Designing a minibinder against a pectinesterase inhibitor domain-containing protein

The target is a pectinesterase inhibitor domain-containing protein from the core genistoids.

Target sequence: MKTFNSLSLILSLQILLFMFSTPSSHAKTFLPNDETLISFTCSRTPYPNLCVGSLILYPGSDRVDMWGLAEIMLDHILKIKANKALEKIQQLQKAGTGPNQGLDSCASKYNEILTIDIPKASAAFQKKDRKGAQDGANAAADKATSCETGFPNQLTLENTNMHGVAANAAAIIGRLHDRQ

Starting binder sequence: MTKEEKKEKLKELKEFLKELAKDLGLPDTPDDVASLDEDEVDLYGETFKKRLKEYLEYKKRKKEQ

Modelled complex:
């Protein structure tokens, strides 16, 4: 067996990284990870700029693999955007002069995103059920689109952001079988 | 933070993300879904400060090469 095969090289790199200890300066800047992993990952999503912006702004994203990036999307980024949209919806409901069917339908859809779709996607992801995780993320994207269609021009930023991060999450999950 | 300060910070954040995407060689696609509103600026404030600082140091090092 040759001593410089792929396993030997990986072990040598791990030892080298350990010997150069990184606790003194935060072991990671975004530069080495961002140029290869985040950029590569995001270039294969429907909304690459949103993908980069979402991931680069999330603490610790420079220290994970592609599985970790998908986990950040499902467990954090999707929730942030869904909660922001629901907060805006609740503000509009409070300011309104009575029931509004389109707005109330959006409230229901974003509640389902938070309580059904994201938890389903996250649970499936933890079981390595990639299709189940994609189904949950795509359902969230579809509900954001349905809110925009049923209540046009009022929550467009929120719906576009929700659709975008959900579609990006599904795309990232789909890439995980490519040994990334 | 005042409304005017949030607006200016949001403009700065959008410029940073646009320049970063260009430096990373991302596809030239219409991508307005990265639009953040003024209320989200506070959510990312500390992380944005850190990332902007790291980005400016990166640009400085690249220029010196």
């Amino acid at each position: 067996m040759k001593t410089f095969n792929s396993l030997s090289l990986i072990l040598s790199l791990q030892i080298l990284l350990f010997m150069f200890s990184t606790p003194s300066s935060h072991a990671k800047t975004f530069l080495p990870n961002d140029e290869t992993l985040i950029s590569f990952t995001c270039s294969r999503t429907p909304y690459p700029n949103l993908c980069v912006g979402s991931l680069i702004l999330y603490p610790g994203s420079d220290r994970v693999d592609m599985w970790g990036l998908a986990e950040i999307m499902l467990d954090h980024i999707l929730k942030i955007k869904a909660n922001k949209a629901l907060e805006k919806i609740q503000q509009l409901q409070k300011a309104g002069t009575g029931p509004n069917q389109g707005l109330d339908s959006c409230a229901s859809k974003y509640n389902e995103i938070l309580t059904i779709d994201i938890p389903k996607a996250s649970a499936a992801f933890q079981k390595k059920d990639r299709k189940g995780a994609q189904d949950g993320a795509n359902a969230a994207a579809d509900k954001a689109t349905s809110c925009e269609t049923g209540f046009p021009n009022q929550l467009t930023l929120e719906n576009t952001n929700m659709h975008g991060v959900a579609a990006n999450a599904a795309a990232i999950i789909g890439r995980l079988h490519d040994r990334q | 933070m005042t409304k005017e300060e949030k607006k200016e910070k949001l403009k700065e954040l959008k410029e940073f993300l646009k320049e970063l995407a260009k430096d990373l060689g991302l596809p030239d696609t219409p991508d307005d879904v990265a639009s953040l509103d003024e209320d989200e600026v506070d959510l990312y404030g500390e992380t944005f400060k850190k990332r902007l600082k790291e980005y400016l140091e990166y640009k400085k090092r690249k220029k010196e090469q």

All structures and changes in binding described here are computed predictions, not laboratory measurements.

Each variant is compared with its parent, the best design so far. The first edits the starting binder with V33F and is predicted to leave binding about the same. In the loop between the binder's first and second helices, Val33 has no stable partner on the target, whereas the larger Phe33 reaches target Asn49. Meanwhile binder Leu26 leaves target Ser43, and binder Ser35 loses a backbone hydrogen bond to target Asn161. Gain and losses may cancel, and the parent stays.

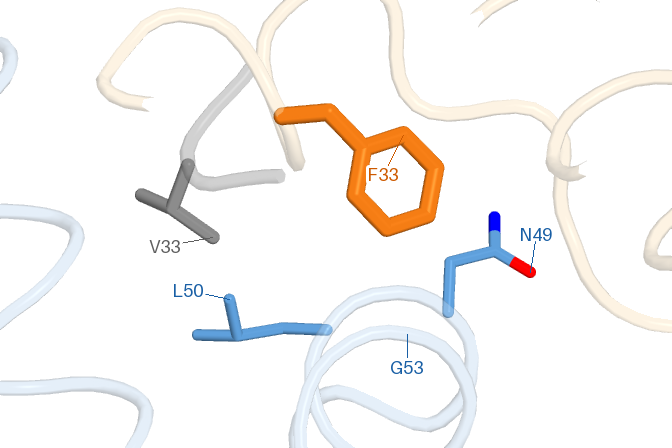
V33F near target Asn49, Leu50 and Gly53, with the old side chain gray, the new one orange and target residues blue. Here and below, any dashes link polar atoms that lie close in one sampled model; the text goes by what most predictions agree on, which may be fewer bonds.

L13W, in the binder's first helix, makes little difference to predicted binding. Leu13 rests against target Leu57, while tryptophan, for all its size, only grazes it. The bond from binder Ser35 to target Asn161 is lost here too. A bigger side chain need not make a bigger contact, and the edit is dropped.

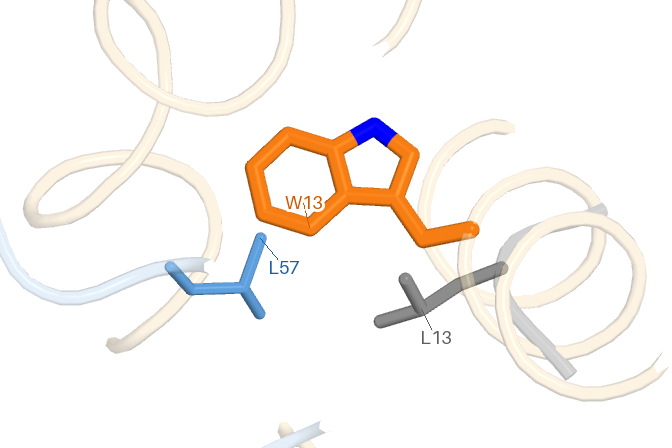
L13W beside target Leu57.

L24N, further along that helix, is predicted to impair binding. Leu24 lies against target Ser39 and Val52. Asparagine is similar in size but polar, so it is probably a poorer partner for the valine's methyl groups. The variant cannot be placed reliably on the target, which leaves its contacts unknown. Leucine stays.

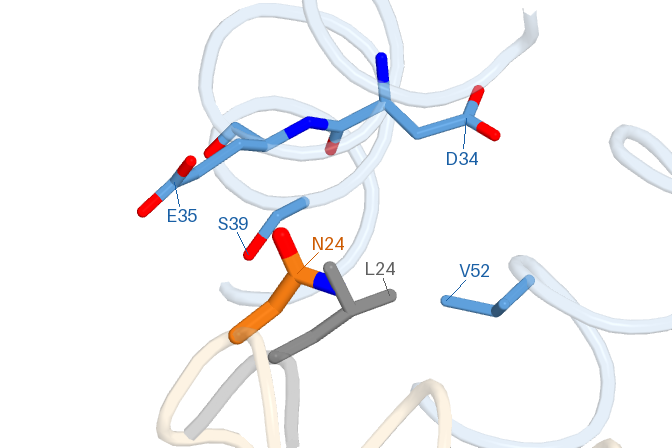
L24N with target Asp34, Glu35, Ser39 and Val52.

Together, D32N in the loop and E40D in the second helix are predicted to improve binding greatly. Binder Asp32 has no lasting contact, but neutral Asn32 hydrogen-bonds to target Asn49 and leans on target Leu50. An amide can donate hydrogen bonds, which a carboxylate cannot. At binder position 40, the shorter acid trades a salt bridge with target Lys81 for one with Lys84. Binder Asp31 also replaces Ser35 in bonding to target Asn161. This comparison cannot divide the credit, and both edits pass into the new parent.

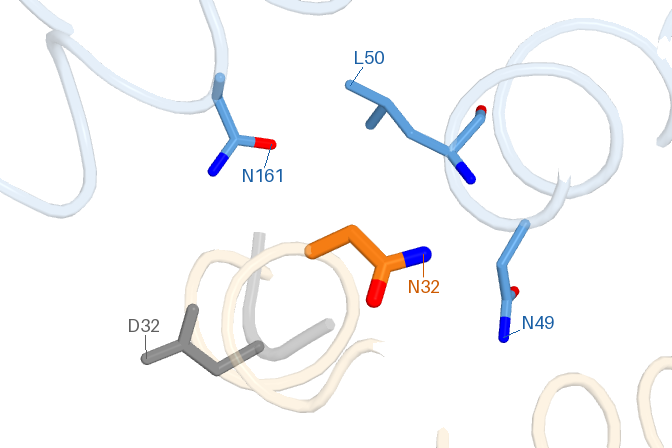
D32N with target Asn49, Leu50 and Asn161.

The pair L43K and E54A, both in the second helix, is predicted to impair binding severely. In the parent, Leu43 meets target Ile80 and Glu54 meets target Thr29, while the variant has no dependable bound position. A charge beside a hydrophobic isoleucine could be costly, and so could shortening the glutamate to alanine. Neither edit is kept.

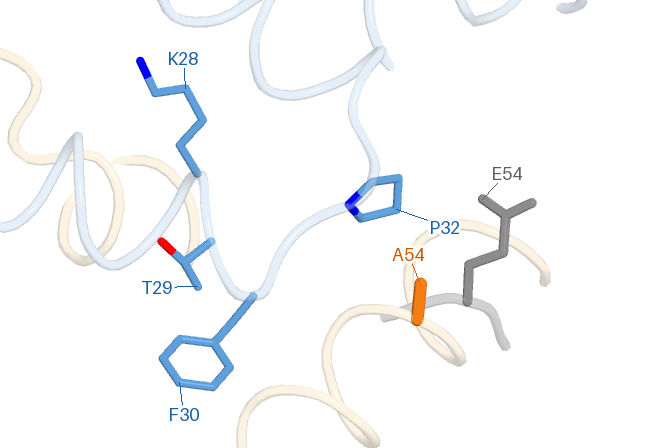
E54A with target Lys28, Thr29, Phe30 and Pro32.

L13M is predicted to improve binding. Met13 itself only brushes target Leu57, where leucine sits more closely, so its own contact does not explain the gain. Elsewhere, binder Phe16 reaches target Leu57 and binder Tyr44 reaches target Pro59, though binder Leu43 slips from target Ile80. Flexible methionine may let nearby side chains settle better. This variant becomes the parent.

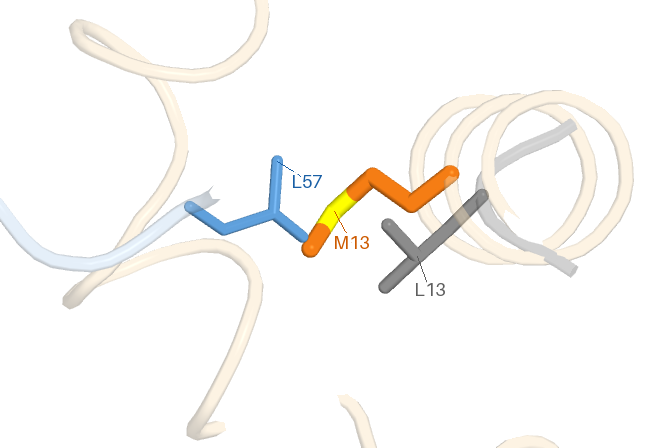
L13M beside target Leu57.

With N32G in the loop and R51V in the second helix, predicted binding is essentially unchanged. Asn32 rests on target Leu50, which glycine only skims. Binder Arg51 forms salt bridges with target Asp34 and Glu35 and hydrogen bonds to target Ser61 and the Ile56 backbone. Valine exchanges these for hydrophobic contact with target Phe30 and Leu57, and binder Ser35 gains a hydrogen bond to target Asn161. The new contacts may compensate for the old, but neither edit is carried forward.

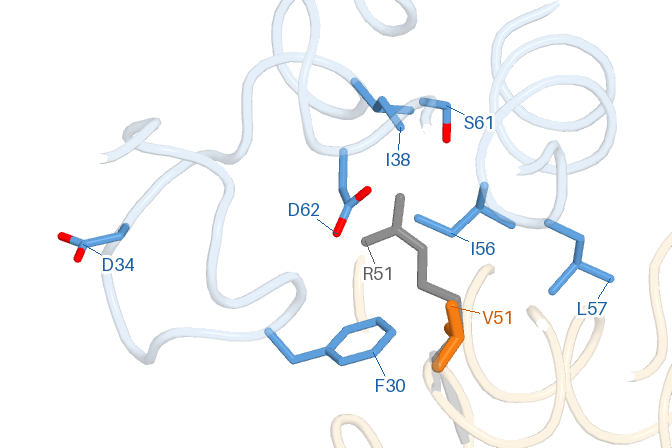
R51V among target Phe30, Asp34, Ile56, Leu57 and Ser61.

The loop edit P30E has no appreciable effect on predicted binding. Pro30 is at the edge of contact with target Leu50, and glutamate finds no regular partner. Hydrogen bonds appear from binder Asn32 to the target's Asn49 backbone and from binder Ser35 to target Asn161, without evident benefit. Position 30 seems peripheral, and the parent is retained.

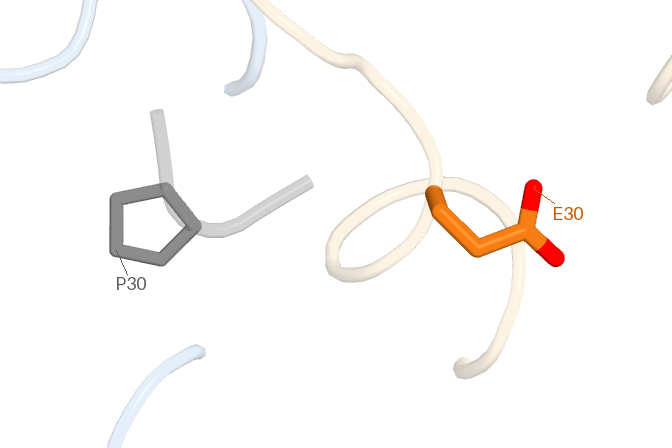
P30E, with no target residue drawn.

Combining N32D with T47Y is predicted to impair binding sharply. In the loop, the charged Asp32 lies against target Asn49 in place of Leu50. In the second helix, Thr47 touches target Leu57, while tyrosine spreads over target Leu57, Tyr58 and Pro59 and hydrogen-bonds to Asp62. Binder Phe16 loses target Leu57, although binder Leu43 regains target Ile80. The added charge, the bulky ring or both may outweigh the extra contacts, and the pair is discarded.

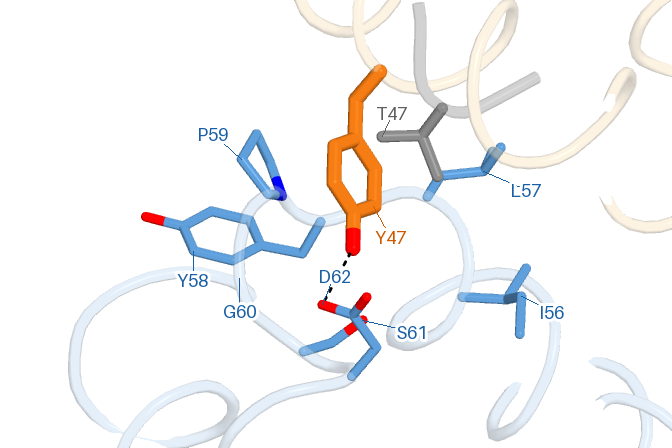
T47Y along the target stretch from Ile56 to Asp62.

L43I and Y44N, neighbours in the second helix, are predicted to impair binding heavily. The parent's Tyr44 covers target Leu57, Tyr58 and Pro59, and its Leu43 lightly touches target Pro59 and Ile80. Neither replacement holds a contact, and the binder shifts on the target. Losing the broad aromatic surface is a plausible cause, but isoleucine's branching close to the backbone could also matter. The parent stands.

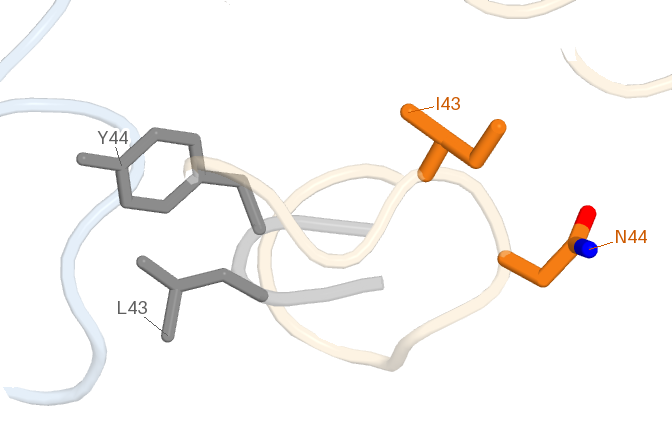
Y44N and L43I, with no target residue drawn.

S35Y, in the loop, is predicted to improve binding strongly. Ser35 hydrogen-bonds to target Lys81 and, through its backbone, to Lys84. Tyr35 lies against target Lys84 and Leu157, while its backbone bonds to target Lys81 and Asn161. A ring probably suits this patch because the lysine's long carbon chain and the leucine both offer nonpolar surface. The benefit may spread along the loop, since binder Asp31 and Asn32 now reach target Tyr47. This variant is the new parent.

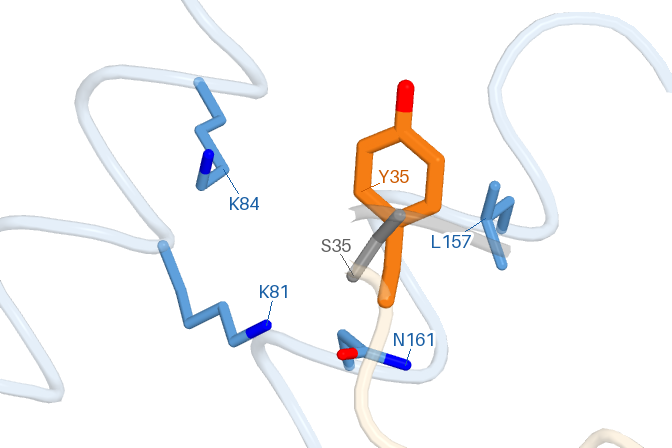
S35Y with target Lys81, Lys84, Leu157 and Asn161.

Predicted binding holds level when D31Q and K50Q are made together. In the loop, Gln31 keeps the aspartate's contact with target Tyr47 and adds Thr160. In the second helix, Lys50 pairs with target Asp62 but also sits near the positive target Arg63, and glutamine engages neither. Removing an attraction along with a repulsion may balance out, especially as binder Arg51 takes over the salt bridge. The parent is unchanged.

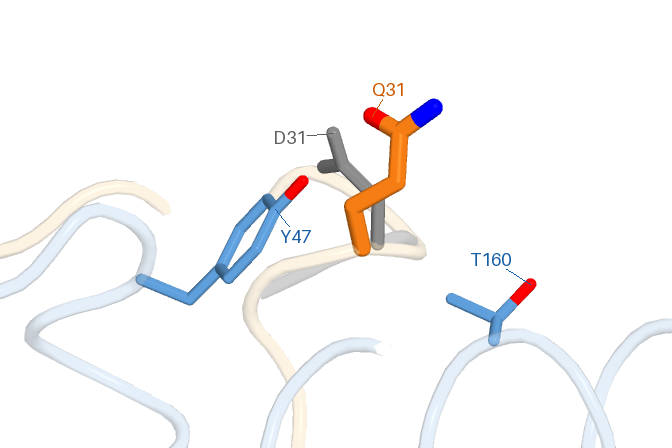
D31Q with target Tyr47 and Thr160.

A variant carrying P27R and Y55V is predicted to impair binding drastically. The backbone of the parent's Pro27, in the loop, hydrogen-bonds to target Asn49, while Tyr55, in the second helix, has no consistent target contact. The variant's placement is too uncertain to read contacts from. Proline may hold the loop in shape, or tyrosine may support the binder's own fold. Both are retained.

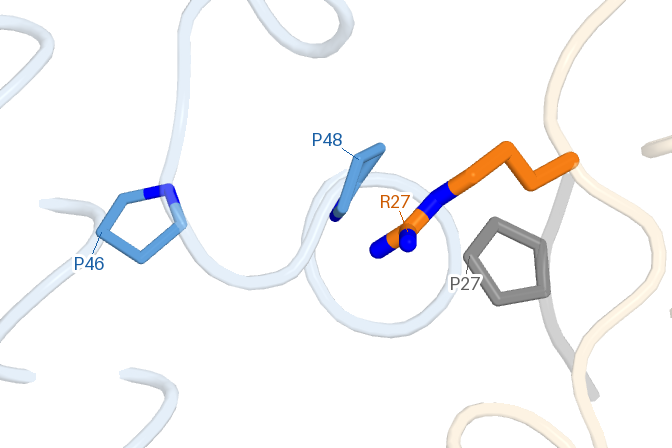
P27R near target Pro46 and Pro48.

A34P is predicted neither to improve nor to impair binding noticeably. Ala34, in the loop, sits against target Gly53, and proline keeps that contact while adding target Leu50. Binder Leu36 gains target Leu57 as binder Phe16 loses it. The loop apparently accommodates the rigid ring without profiting from it, so alanine stays.

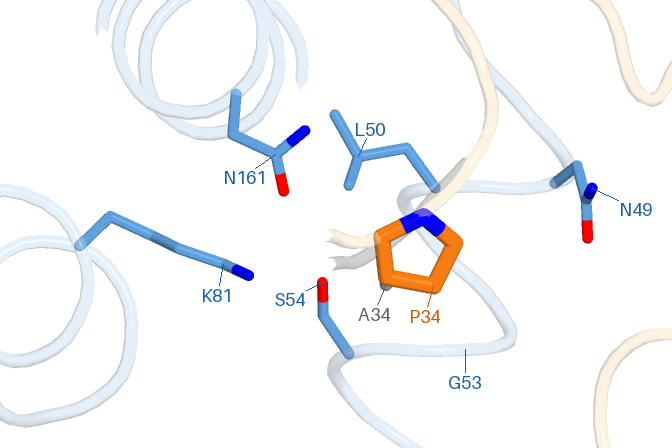
A34P with target Asn49, Leu50, Gly53 and Ser54.

On its own, N32D is predicted to impair binding. In this parent, Asn32 rests on target Tyr47 and Asn49 and hydrogen-bonds with Asn49 and Leu50, including their backbones. Aspartate keeps none of this, and binder Asp31 also leaves target Tyr47. The two side chains have nearly the same shape, so the likely cause is the added charge or the missing amide donor. This suggests that D32N contributes to the earlier paired gain, and asparagine is kept.

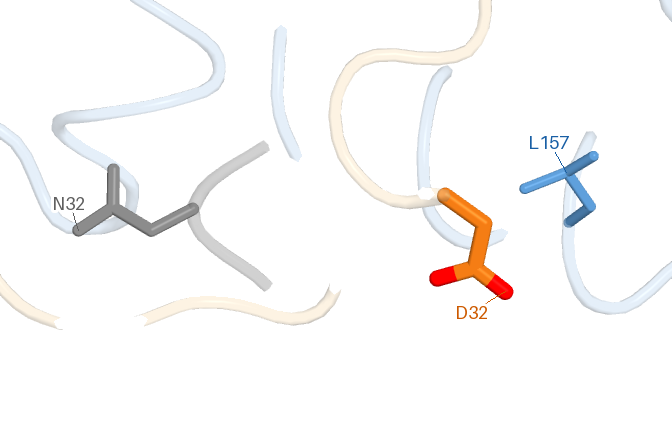
N32D with target Leu157.

In the first helix, L17F is predicted to impair binding. Leu17 fits against target Gly53 and Leu57. Phenylalanine touches both and adds target Ile56, but the binder moves: its Phe16 leaves target Leu57, its Leu20 leaves target Ile56, and its Asp31 leaves target Tyr47. The ring seems too large to fit without displacing its neighbours, and the edit is rejected.

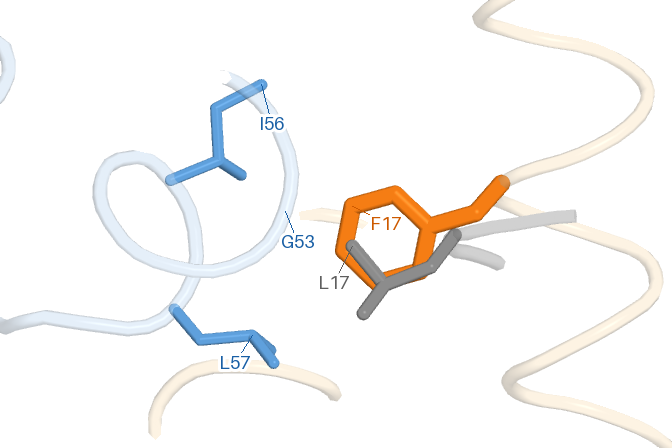
L17F with target Gly53, Ile56 and Leu57.

L17G, at the same position, is predicted to impair binding by a wide margin. With no side chain, glycine gives up leucine's contacts with target Gly53 and Leu57. Binder Phe16 also loses target Leu57, and binder Asp31 and Asn32 lose target Tyr47. Glycine probably leaves a gap and may loosen the helix. Taken with L17F, this points to a site sized for leucine, which stays.

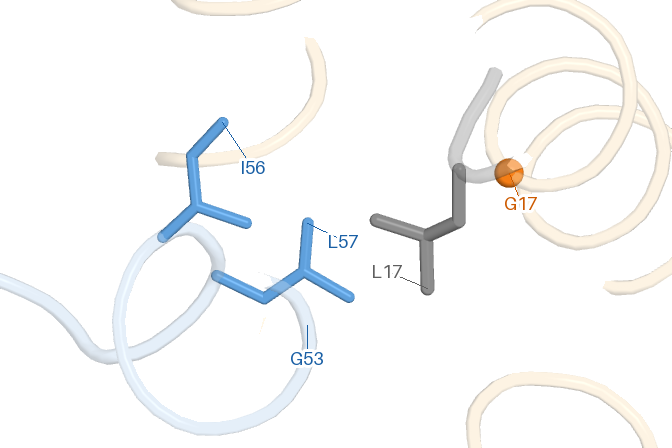
L17G with target Gly53, Ile56 and Leu57.

M13H, also in the first helix, is predicted to impair binding greatly. Methionine and histidine both merely graze target Leu57, and binder Tyr35 even gains contact with target Asn161, so the contacts do not explain the loss. Since leucine, tryptophan and methionine are all tolerated here, the position may need a hydrophobic side chain for packing within the binder. Methionine is kept.

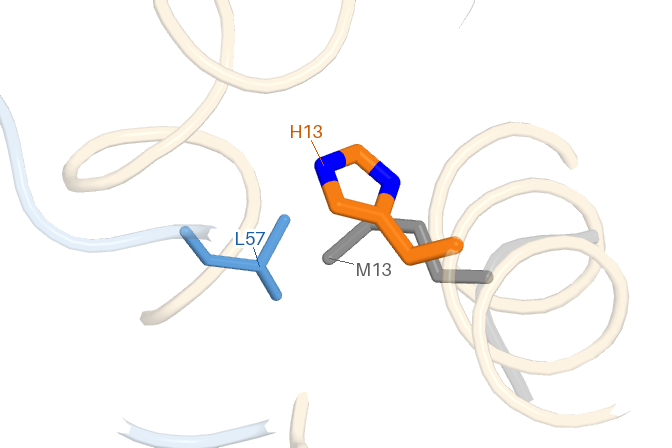
M13H beside target Leu57.

The best design overall is the parent established by S35Y. It carries L13M, D32N, S35Y and E40D, has a confidently modelled interface, and is predicted to bind far better than the starting binder.

Final binder sequence: MTKEEKKEKLKEMKEFLKELAKDLGLPDTPDNVAYLDEDDVDLYGETFKKRLKEYLEYKKRKKEQ

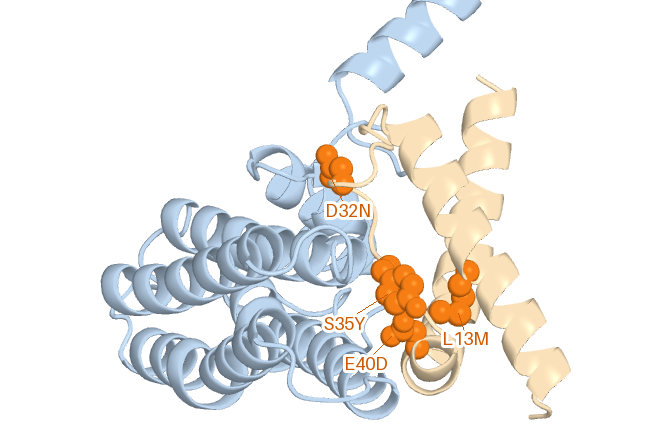
The whole final complex, with the target pale blue, the binder pale orange and the side chains that differ from the start as orange spheres.

The predictions favor hydrophobic cover over the target from Val52 to Pro59, centred on Leu57. The binder's first helix supplies Phe16, Leu17, Leu20 and Leu24, and its second supplies Tyr44, Thr47 and Phe48, with Leu43 against target Ile80. Leucine is the best residue tried at binder positions 17 and 24, and methionine is the best at 13, though its role appears indirect.

In the binder's loop, the predictions favor a neutral amide at 32, hydrogen-bonded to target Asn49 and Leu50, although glycine is tolerated there alongside R51V in an earlier parent. They also favor tyrosine at 35, against target Lys84 and Leu157. Binder Asp37 and Asp40 pair with target Lys84, but their separate contributions are untested.

In the binder, avoid histidine at 13, glycine or phenylalanine at 17, asparagine at 24 and aspartate at 32. Be cautious about replacing Pro27, Leu43, Tyr44, Thr47, Glu54 or Tyr55, where the large predicted losses come only from paired edits. Above all, weigh any new contact against those it displaces, because added bulk often brings no predicted gain on this target.